# Interface variants of a minibinder against a DUF1488 family protein

Target, a DUF1488 family protein from Hyphomicrobiales: MSENSPYPDCVKYHAENNSTIFAVTNDDGEVVAVHEVFLSSDAREVGRRTTGLPEEGFVRFRGVGPATIVKDEPEEGMRLWADTGREVWVDVTGIPDSASAAN

Starting minibinder, 90 residues: PNVVEYLIITHKKLKKILKKLKSSEADSIAIILDLLIEFLAGKKEKGEKITEKELNKTVNTAKYIVDKFGVKEKDKKEIYKLLEKAIAAN

The site spanned target strands bearing nonpolar Ile21, Ala33 and Val34 alongside polar Lys12, His14, Glu36, Arg49 and Thr51, together with an acidic loop from Asp28 to Val31. The binder met it mainly through helix 2, while helix 3 approached the loop. All structures and binding outcomes were predicted, and none was measured.

Each round compared a mutant binder with the reference, the best design so far, which was initially the starting sequence.

## 1. Ile29→Thr + Phe39→Leu

Binder Ile29 rested against target Thr51, and Phe39 against target Gly29 and Glu30. On this prediction, the mutations weakened binding. No reliable pose emerged, so reduced nonpolar contact was only a possible explanation.

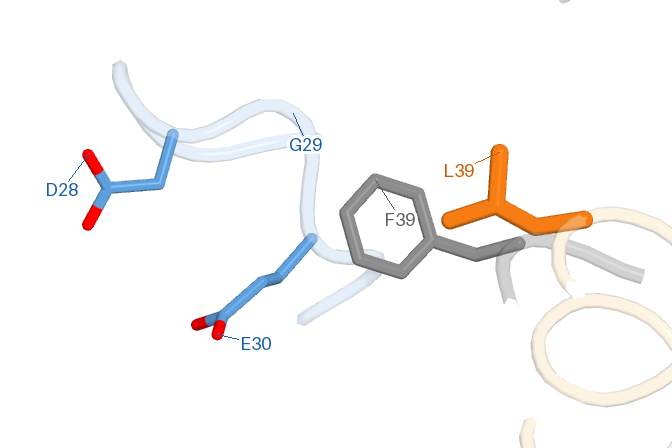
Phe39→Leu near target Asp28, Gly29 and Glu30, with the old side chain gray, the new one orange and target residues blue. Throughout, dashed lines are the polar contacts of just the one model drawn; the text follows the consensus of the predictions, so the two can differ.

## 2. Ile29→Asn + Phe39→Thr

This round altered the same contacts, with target Thr51 and the loop. When asparagine and threonine were introduced, predicted affinity fell. The binding mode was uncertain, although threonine probably covered less of the loop than an aromatic ring.

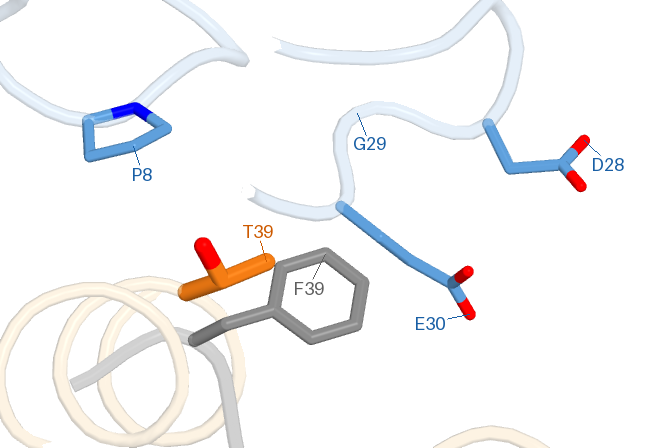
Phe39→Thr near target Asp28, Gly29 and Glu30.

## 3. Leu35→Pro + Leu36→Phe

Binder Leu35 lay against target Lys12 and Val31, while Leu36 grazed target Glu30 and Val31. The pair represented a large loss for modelled binding. The complex could not be placed confidently; proline, lacking a backbone amide hydrogen, may have disrupted helix 2.

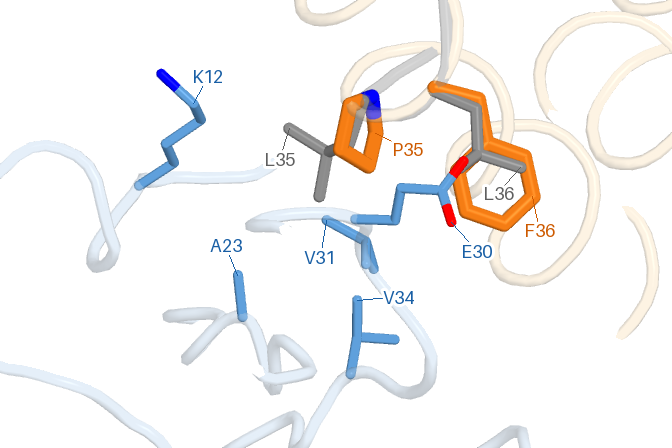
Leu35→Pro + Leu36→Phe laid onto the reference pose, near target Lys12, Glu30 and Val31.

## 4. Ser28→Arg + Leu35→Tyr

Binder Ser28 hydrogen-bonded to target Glu36 and Arg49 and touched Thr51; binder Leu35 contacted target Lys12 and Val31. The mutant looked like a step backward in predicted binding. Its pose was unresolved, but either larger side chain could have crowded the interface.

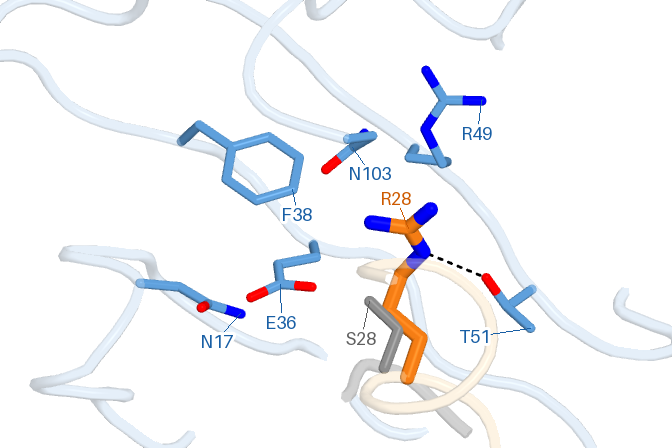
Ser28→Arg near target Glu36, Arg49 and Thr51.

## 5. Ile29→Asn + Ile32→Lys

Both binder isoleucines touched target Thr51, and Ile32 also covered target Ala33 and Val34. As computed, the mutations made binding much weaker. No dependable structure resulted, but burying lysine's charge against a nonpolar patch was a plausible cost.

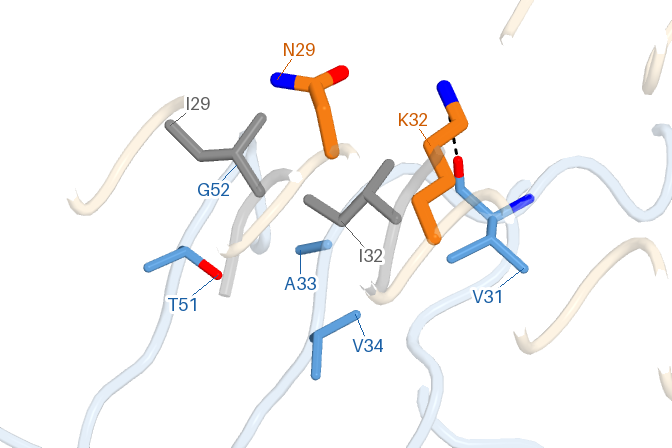
Ile29→Asn + Ile32→Lys near target Ala33, Val34 and Thr51.

## 6. Ile31→Thr + Phe39→Ile

Binder Ile31 sat against target His14 and Ile21, and Phe39 against the target loop. With both replaced, predicted affinity fell sharply. The geometry was uncertain, though shrinking two separate contacts may have loosened the helix from the site.

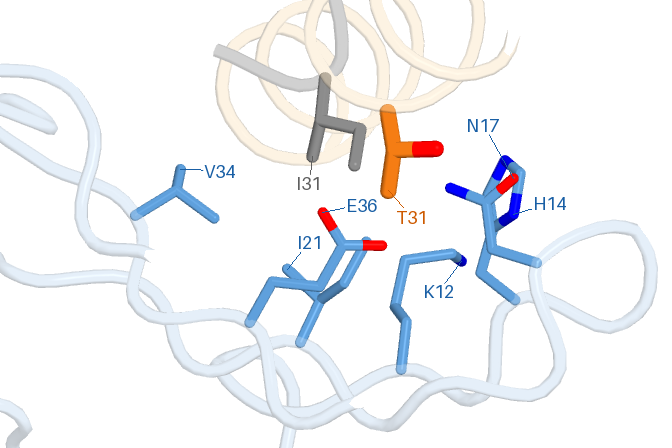
Ile31→Thr near target His14, Ile21 and Val34.

## 7. Ile32→His + Leu35→Glu

Binder Ile32 contacted target Ala33, Val34 and Thr51, while Leu35, one turn along, met target Lys12 and Val31. The change amounted to a severe loss of predicted binding. No convincing pose was obtained; polar groups presumably suited this largely hydrophobic centre poorly.

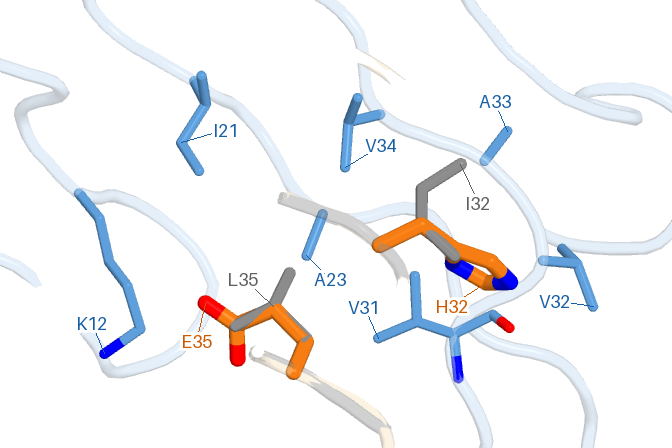
Ile32→His + Leu35→Glu laid onto the reference pose, near target Lys12, Val31, Ala33 and Val34.

## 8. Ile31→Lys + Lys57→Arg

Binder Ile31 touched target His14 and Ile21. In helix 3, Lys57 formed a salt bridge with target Glu30 and a hydrogen bond to the target Val31 backbone. In the model, this mutant appeared a major setback. Its placement was unreliable, but a charge beside target Ile21 was a likely liability.

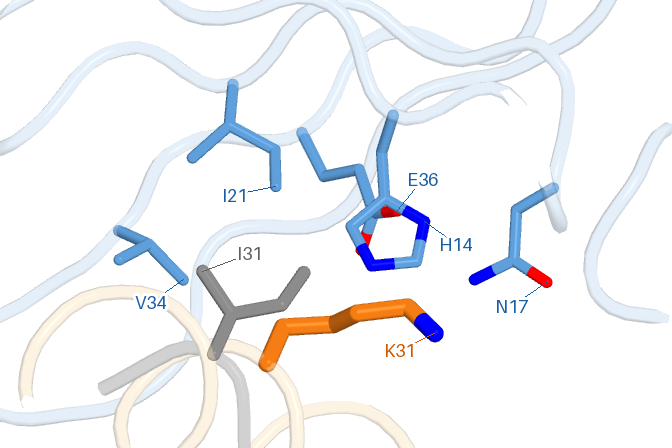
Ile31→Lys near target His14, Ile21 and Glu36.

## 9. Asp27→Gln + Ile32→Leu

Binder Asp27 lay near the like charge of target Glu16, and Ile32 covered target Ala33, Val34 and Thr51. On this prediction, the mutations strengthened binding, and the variant became the reference.

Gln27 now rested against target Glu16, and Leu32 against target Val31 and Ala33. Binder Ser28 gained a hydrogen bond to target Asn17 but left Thr51, while binder Lys57 lost its bond to the target backbone. Relief of charge repulsion plausibly helped, although leucine's contribution could not be separated.

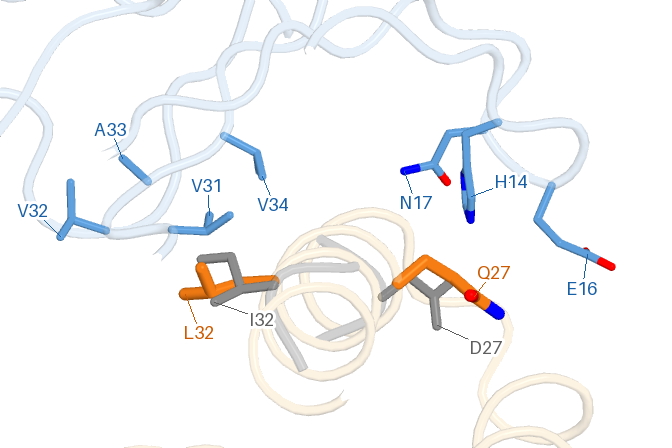
Asp27→Gln + Ile32→Leu near target Glu16, Val31 and Ala33.

## 10. Leu35→Ala + Glu38→Phe

Binder Leu35 leaned on target Lys12 and Val31, whereas Glu38 only brushed that lysine. When both were replaced, computed affinity fell, and the reference stood. Ala35 reached only target Val31, Phe38 found no stable partner, and the new contacts with target Glu16 and Asn17 disappeared. Alanine was probably too short, and removing an acid near target Lys12 may also have hurt.

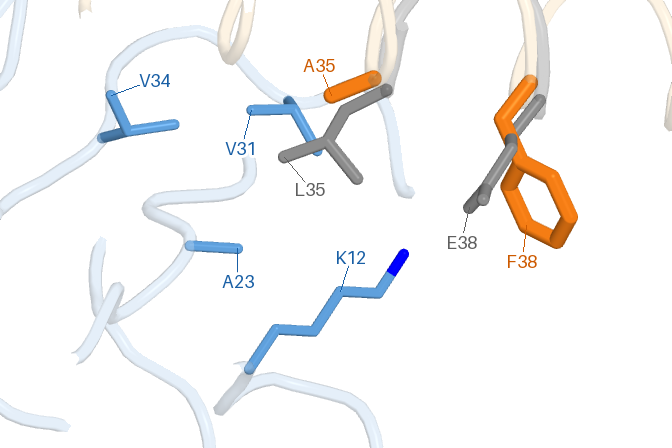
Leu35→Ala + Glu38→Phe near target Lys12 and Val31.

## 11. Leu32→Tyr + Phe39→His

Binder Leu32 met target Val31 and Ala33, and Phe39 met target Gly29 and Glu30. The pair counted as a loss for predicted binding. Without a trustworthy pose, crowding by tyrosine and poorer loop coverage by histidine remained conjectures.

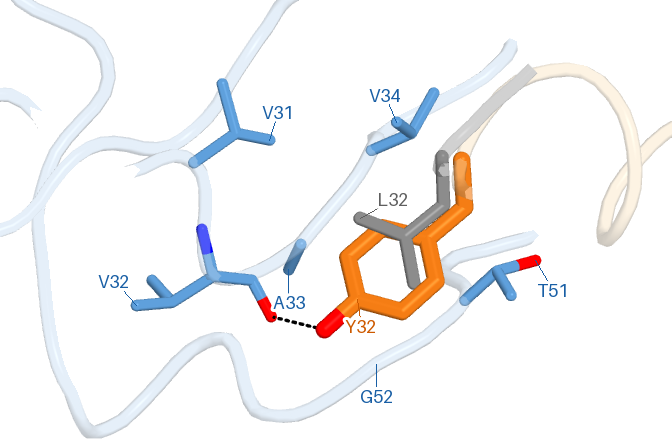
Leu32→Tyr near target Val31, Ala33 and Val34.

## 12. Leu36→Gln + Glu54→Gln

Binder Leu36 pressed against target Glu30, which Glu54 in helix 3 touched lightly. The mutant looked like a large improvement in modelled binding, and both mutations were carried forward.

Gln36 only skimmed target Val31, Gln54 stayed marginal to target Glu30, and binder Ile29 regained contact with target Thr51. These contacts hardly explained the size of the gain. Neutral amides may have suited the acidic loop better than a hydrocarbon and another acid.

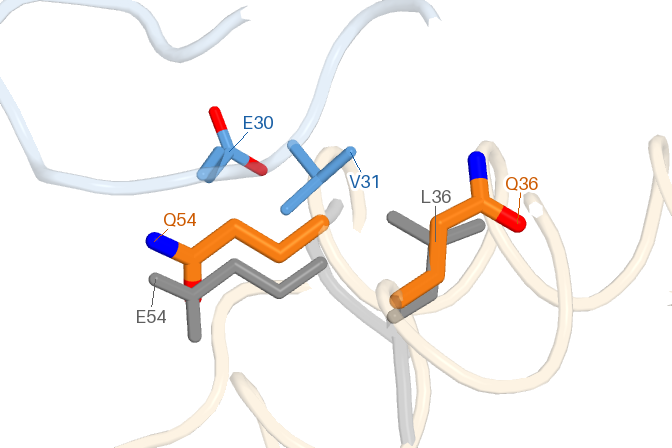
Leu36→Gln + Glu54→Gln near target Glu30 and Val31.

## 13. Ser24→Arg + Phe39→Ala

Binder Ser24 hydrogen-bonded to target Asn17 and Arg49 and touched Asn103; binder Phe39 covered target Gly29 and Glu30. By this calculation, the mutations made binding far weaker.

Arg24 lay against target Phe38 without serine's hydrogen bonds, and Ala39 scarcely reached the loop. Binder Lys57 lost its salt bridge, although Leu35 and Gln36 gained contacts. Weakening both ends of the binding helix probably outweighed those additions.

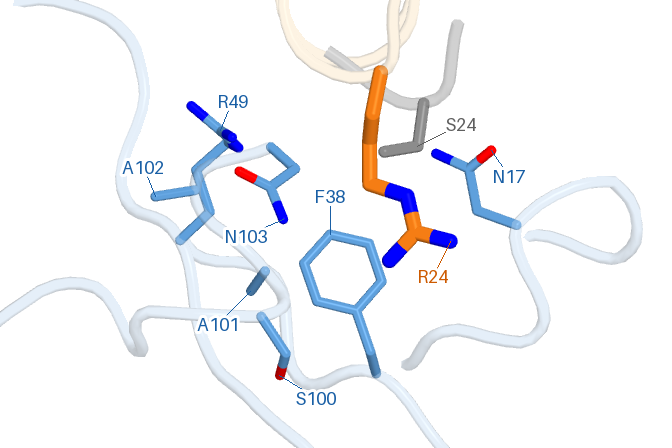
Ser24→Arg near target Asn17, Phe38, Arg49 and Asn103.

## 14. Ile29→Asn + Lys57→Arg

Binder Ile29 contacted target Thr51, and Lys57 paired with target Glu30. With these mutations in place, predicted affinity rose, giving a new reference.

Asn29 still met target Thr51. Arg57 formed salt bridges with target Glu30 and Glu56 and lay against target Val32, while binder Gln36 hydrogen-bonded to the target Val31 backbone. Arginine's broad charged group plausibly helped by spanning two acids. Both mutations had appeared in poorer variants, suggesting that their earlier partners, or the earlier background, caused those losses.

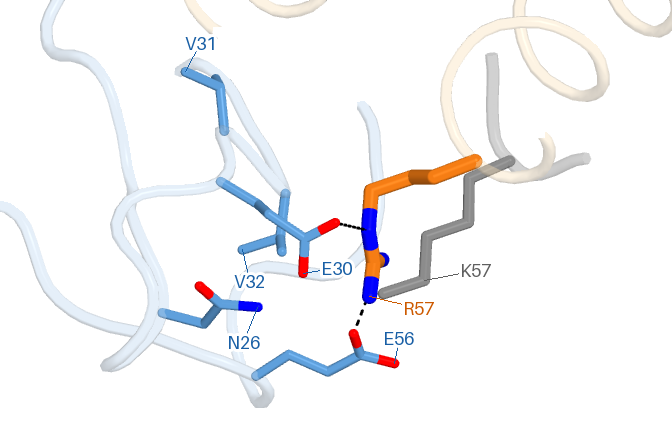
Lys57→Arg near target Glu30, Val32 and Glu56.

## 15. Leu32→Met + Leu35→Ser

Binder Leu32 now covered target Val31, Ala33, Val34 and Thr51, and Leu35 still met target Lys12 and Val31. Replacing them represented a heavy loss for computed binding.

Met32 exchanged target Val31 for Gly52, Ser35 lost target Lys12, and binder Gln36 and Arg57 lay less closely against the loop, although Gln27 regained target Glu16. Poorer hydrophobic coverage around target Val31 was a likely cause.

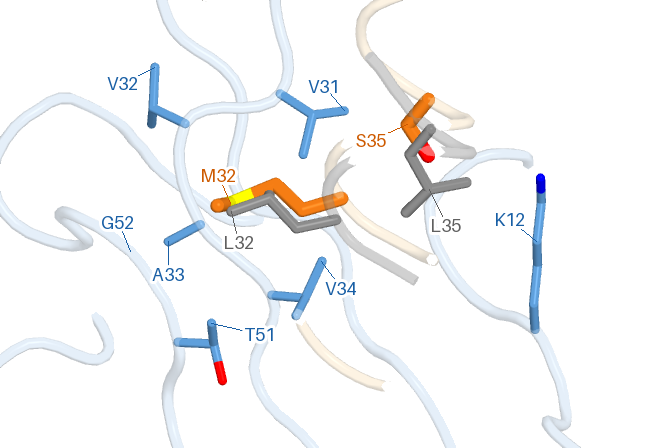
Leu32→Met + Leu35→Ser near target Lys12, Val31, Ala33 and Gly52.

## 16. Ser24→Lys + Arg57→His

Binder Ser24 hydrogen-bonded to target Arg49, and Arg57 bridged target Glu30 and Glu56. The mutant appeared a step backward in predicted affinity.

Lys24 touched target Phe38 and Asn103 instead, His57 made only a hydrogen bond to target Glu30, and binder Gln36 lost its hold on target Val31. The forfeited hydrogen bonds and salt bridges probably both contributed.

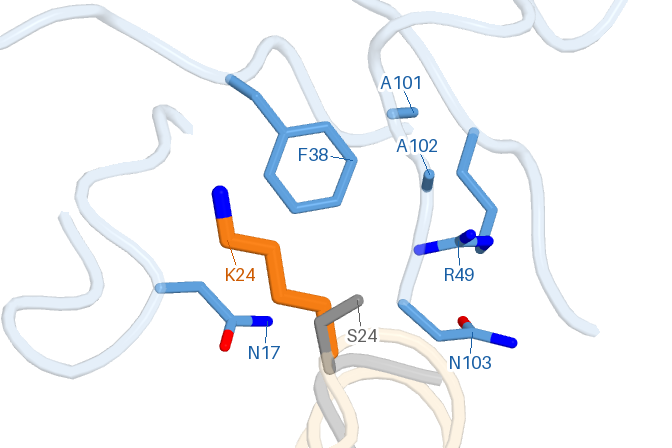
Ser24→Lys near target Phe38, Arg49 and Asn103.

## 17. Asn29→Ser + Ile31→Trp

Binder Asn29 rested on target Thr51, and Ile31 on target His14 and Ile21. On this prediction, the mutations weakened binding greatly.

Trp31 kept both partners and added target Lys12, and binder Glu25 reached target Arg49. However, Ser29 only grazed target Thr51, and binder Leu32 lost target Val31. The bulky indole may have shifted the helix, gaining contacts at the expense of fit.

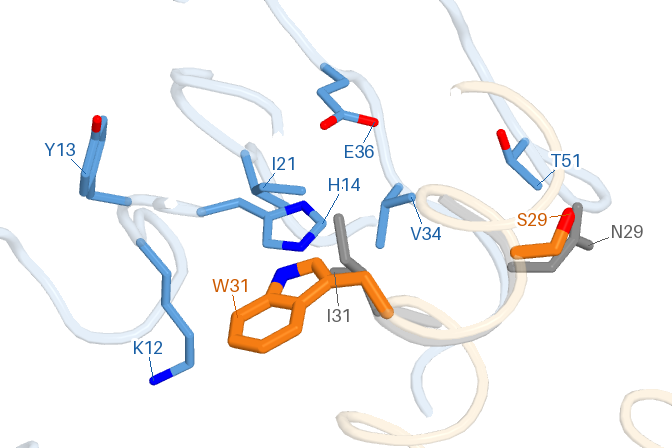
Asn29→Ser + Ile31→Trp near target Lys12, His14, Ile21 and Thr51.

## The resulting design and the target's preferences

The best design came from round 14 and carried Asp27→Gln + Ile29→Asn + Ile32→Leu + Leu36→Gln + Glu54→Gln + Lys57→Arg. It was predicted to bind far better than the start, with a confidently modelled interface.

Final sequence: PNVVEYLIITHKKLKKILKKLKSSEAQSNAILLDLQIEFLAGKKEKGEKITEKQLNRTVNTAKYIVDKFGVKEKDKKEIYKLLEKAIAAN

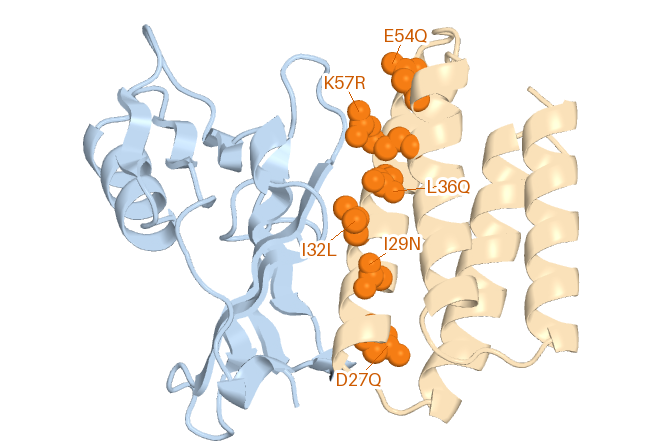
The final complex, with the target pale blue, the binder pale orange and side chains that differ from the start as orange spheres.

The predictions favored medium-sized aliphatic side chains at the centre of binder helix 2: Ile31 against target His14 and Ile21, Leu32 across target Val31, Ala33, Val34 and Thr51, and Leu35 against target Lys12 and Val31. At one end, the binder's small Ser24 and Ser28 hydrogen-bonded to target Arg49, with Ser28 also engaging target Glu36. At the other, its aromatic Phe39 covered target Gly29 and Glu30.

Near the target's acids, the models favored neutral glutamines at binder positions 27, 36 and 54 and arginine at 57, while position 29 tolerated asparagine. Binder Lys15 and Glu38 added salt bridges to target Glu16 and Lys12, respectively.

The predictions disfavored charged, small or bulky residues in the hydrophobic centre, proline within the helix, long basic replacements for the serines, and removal of binder Phe39. Because every round changed two residues, each positional preference remained an inference.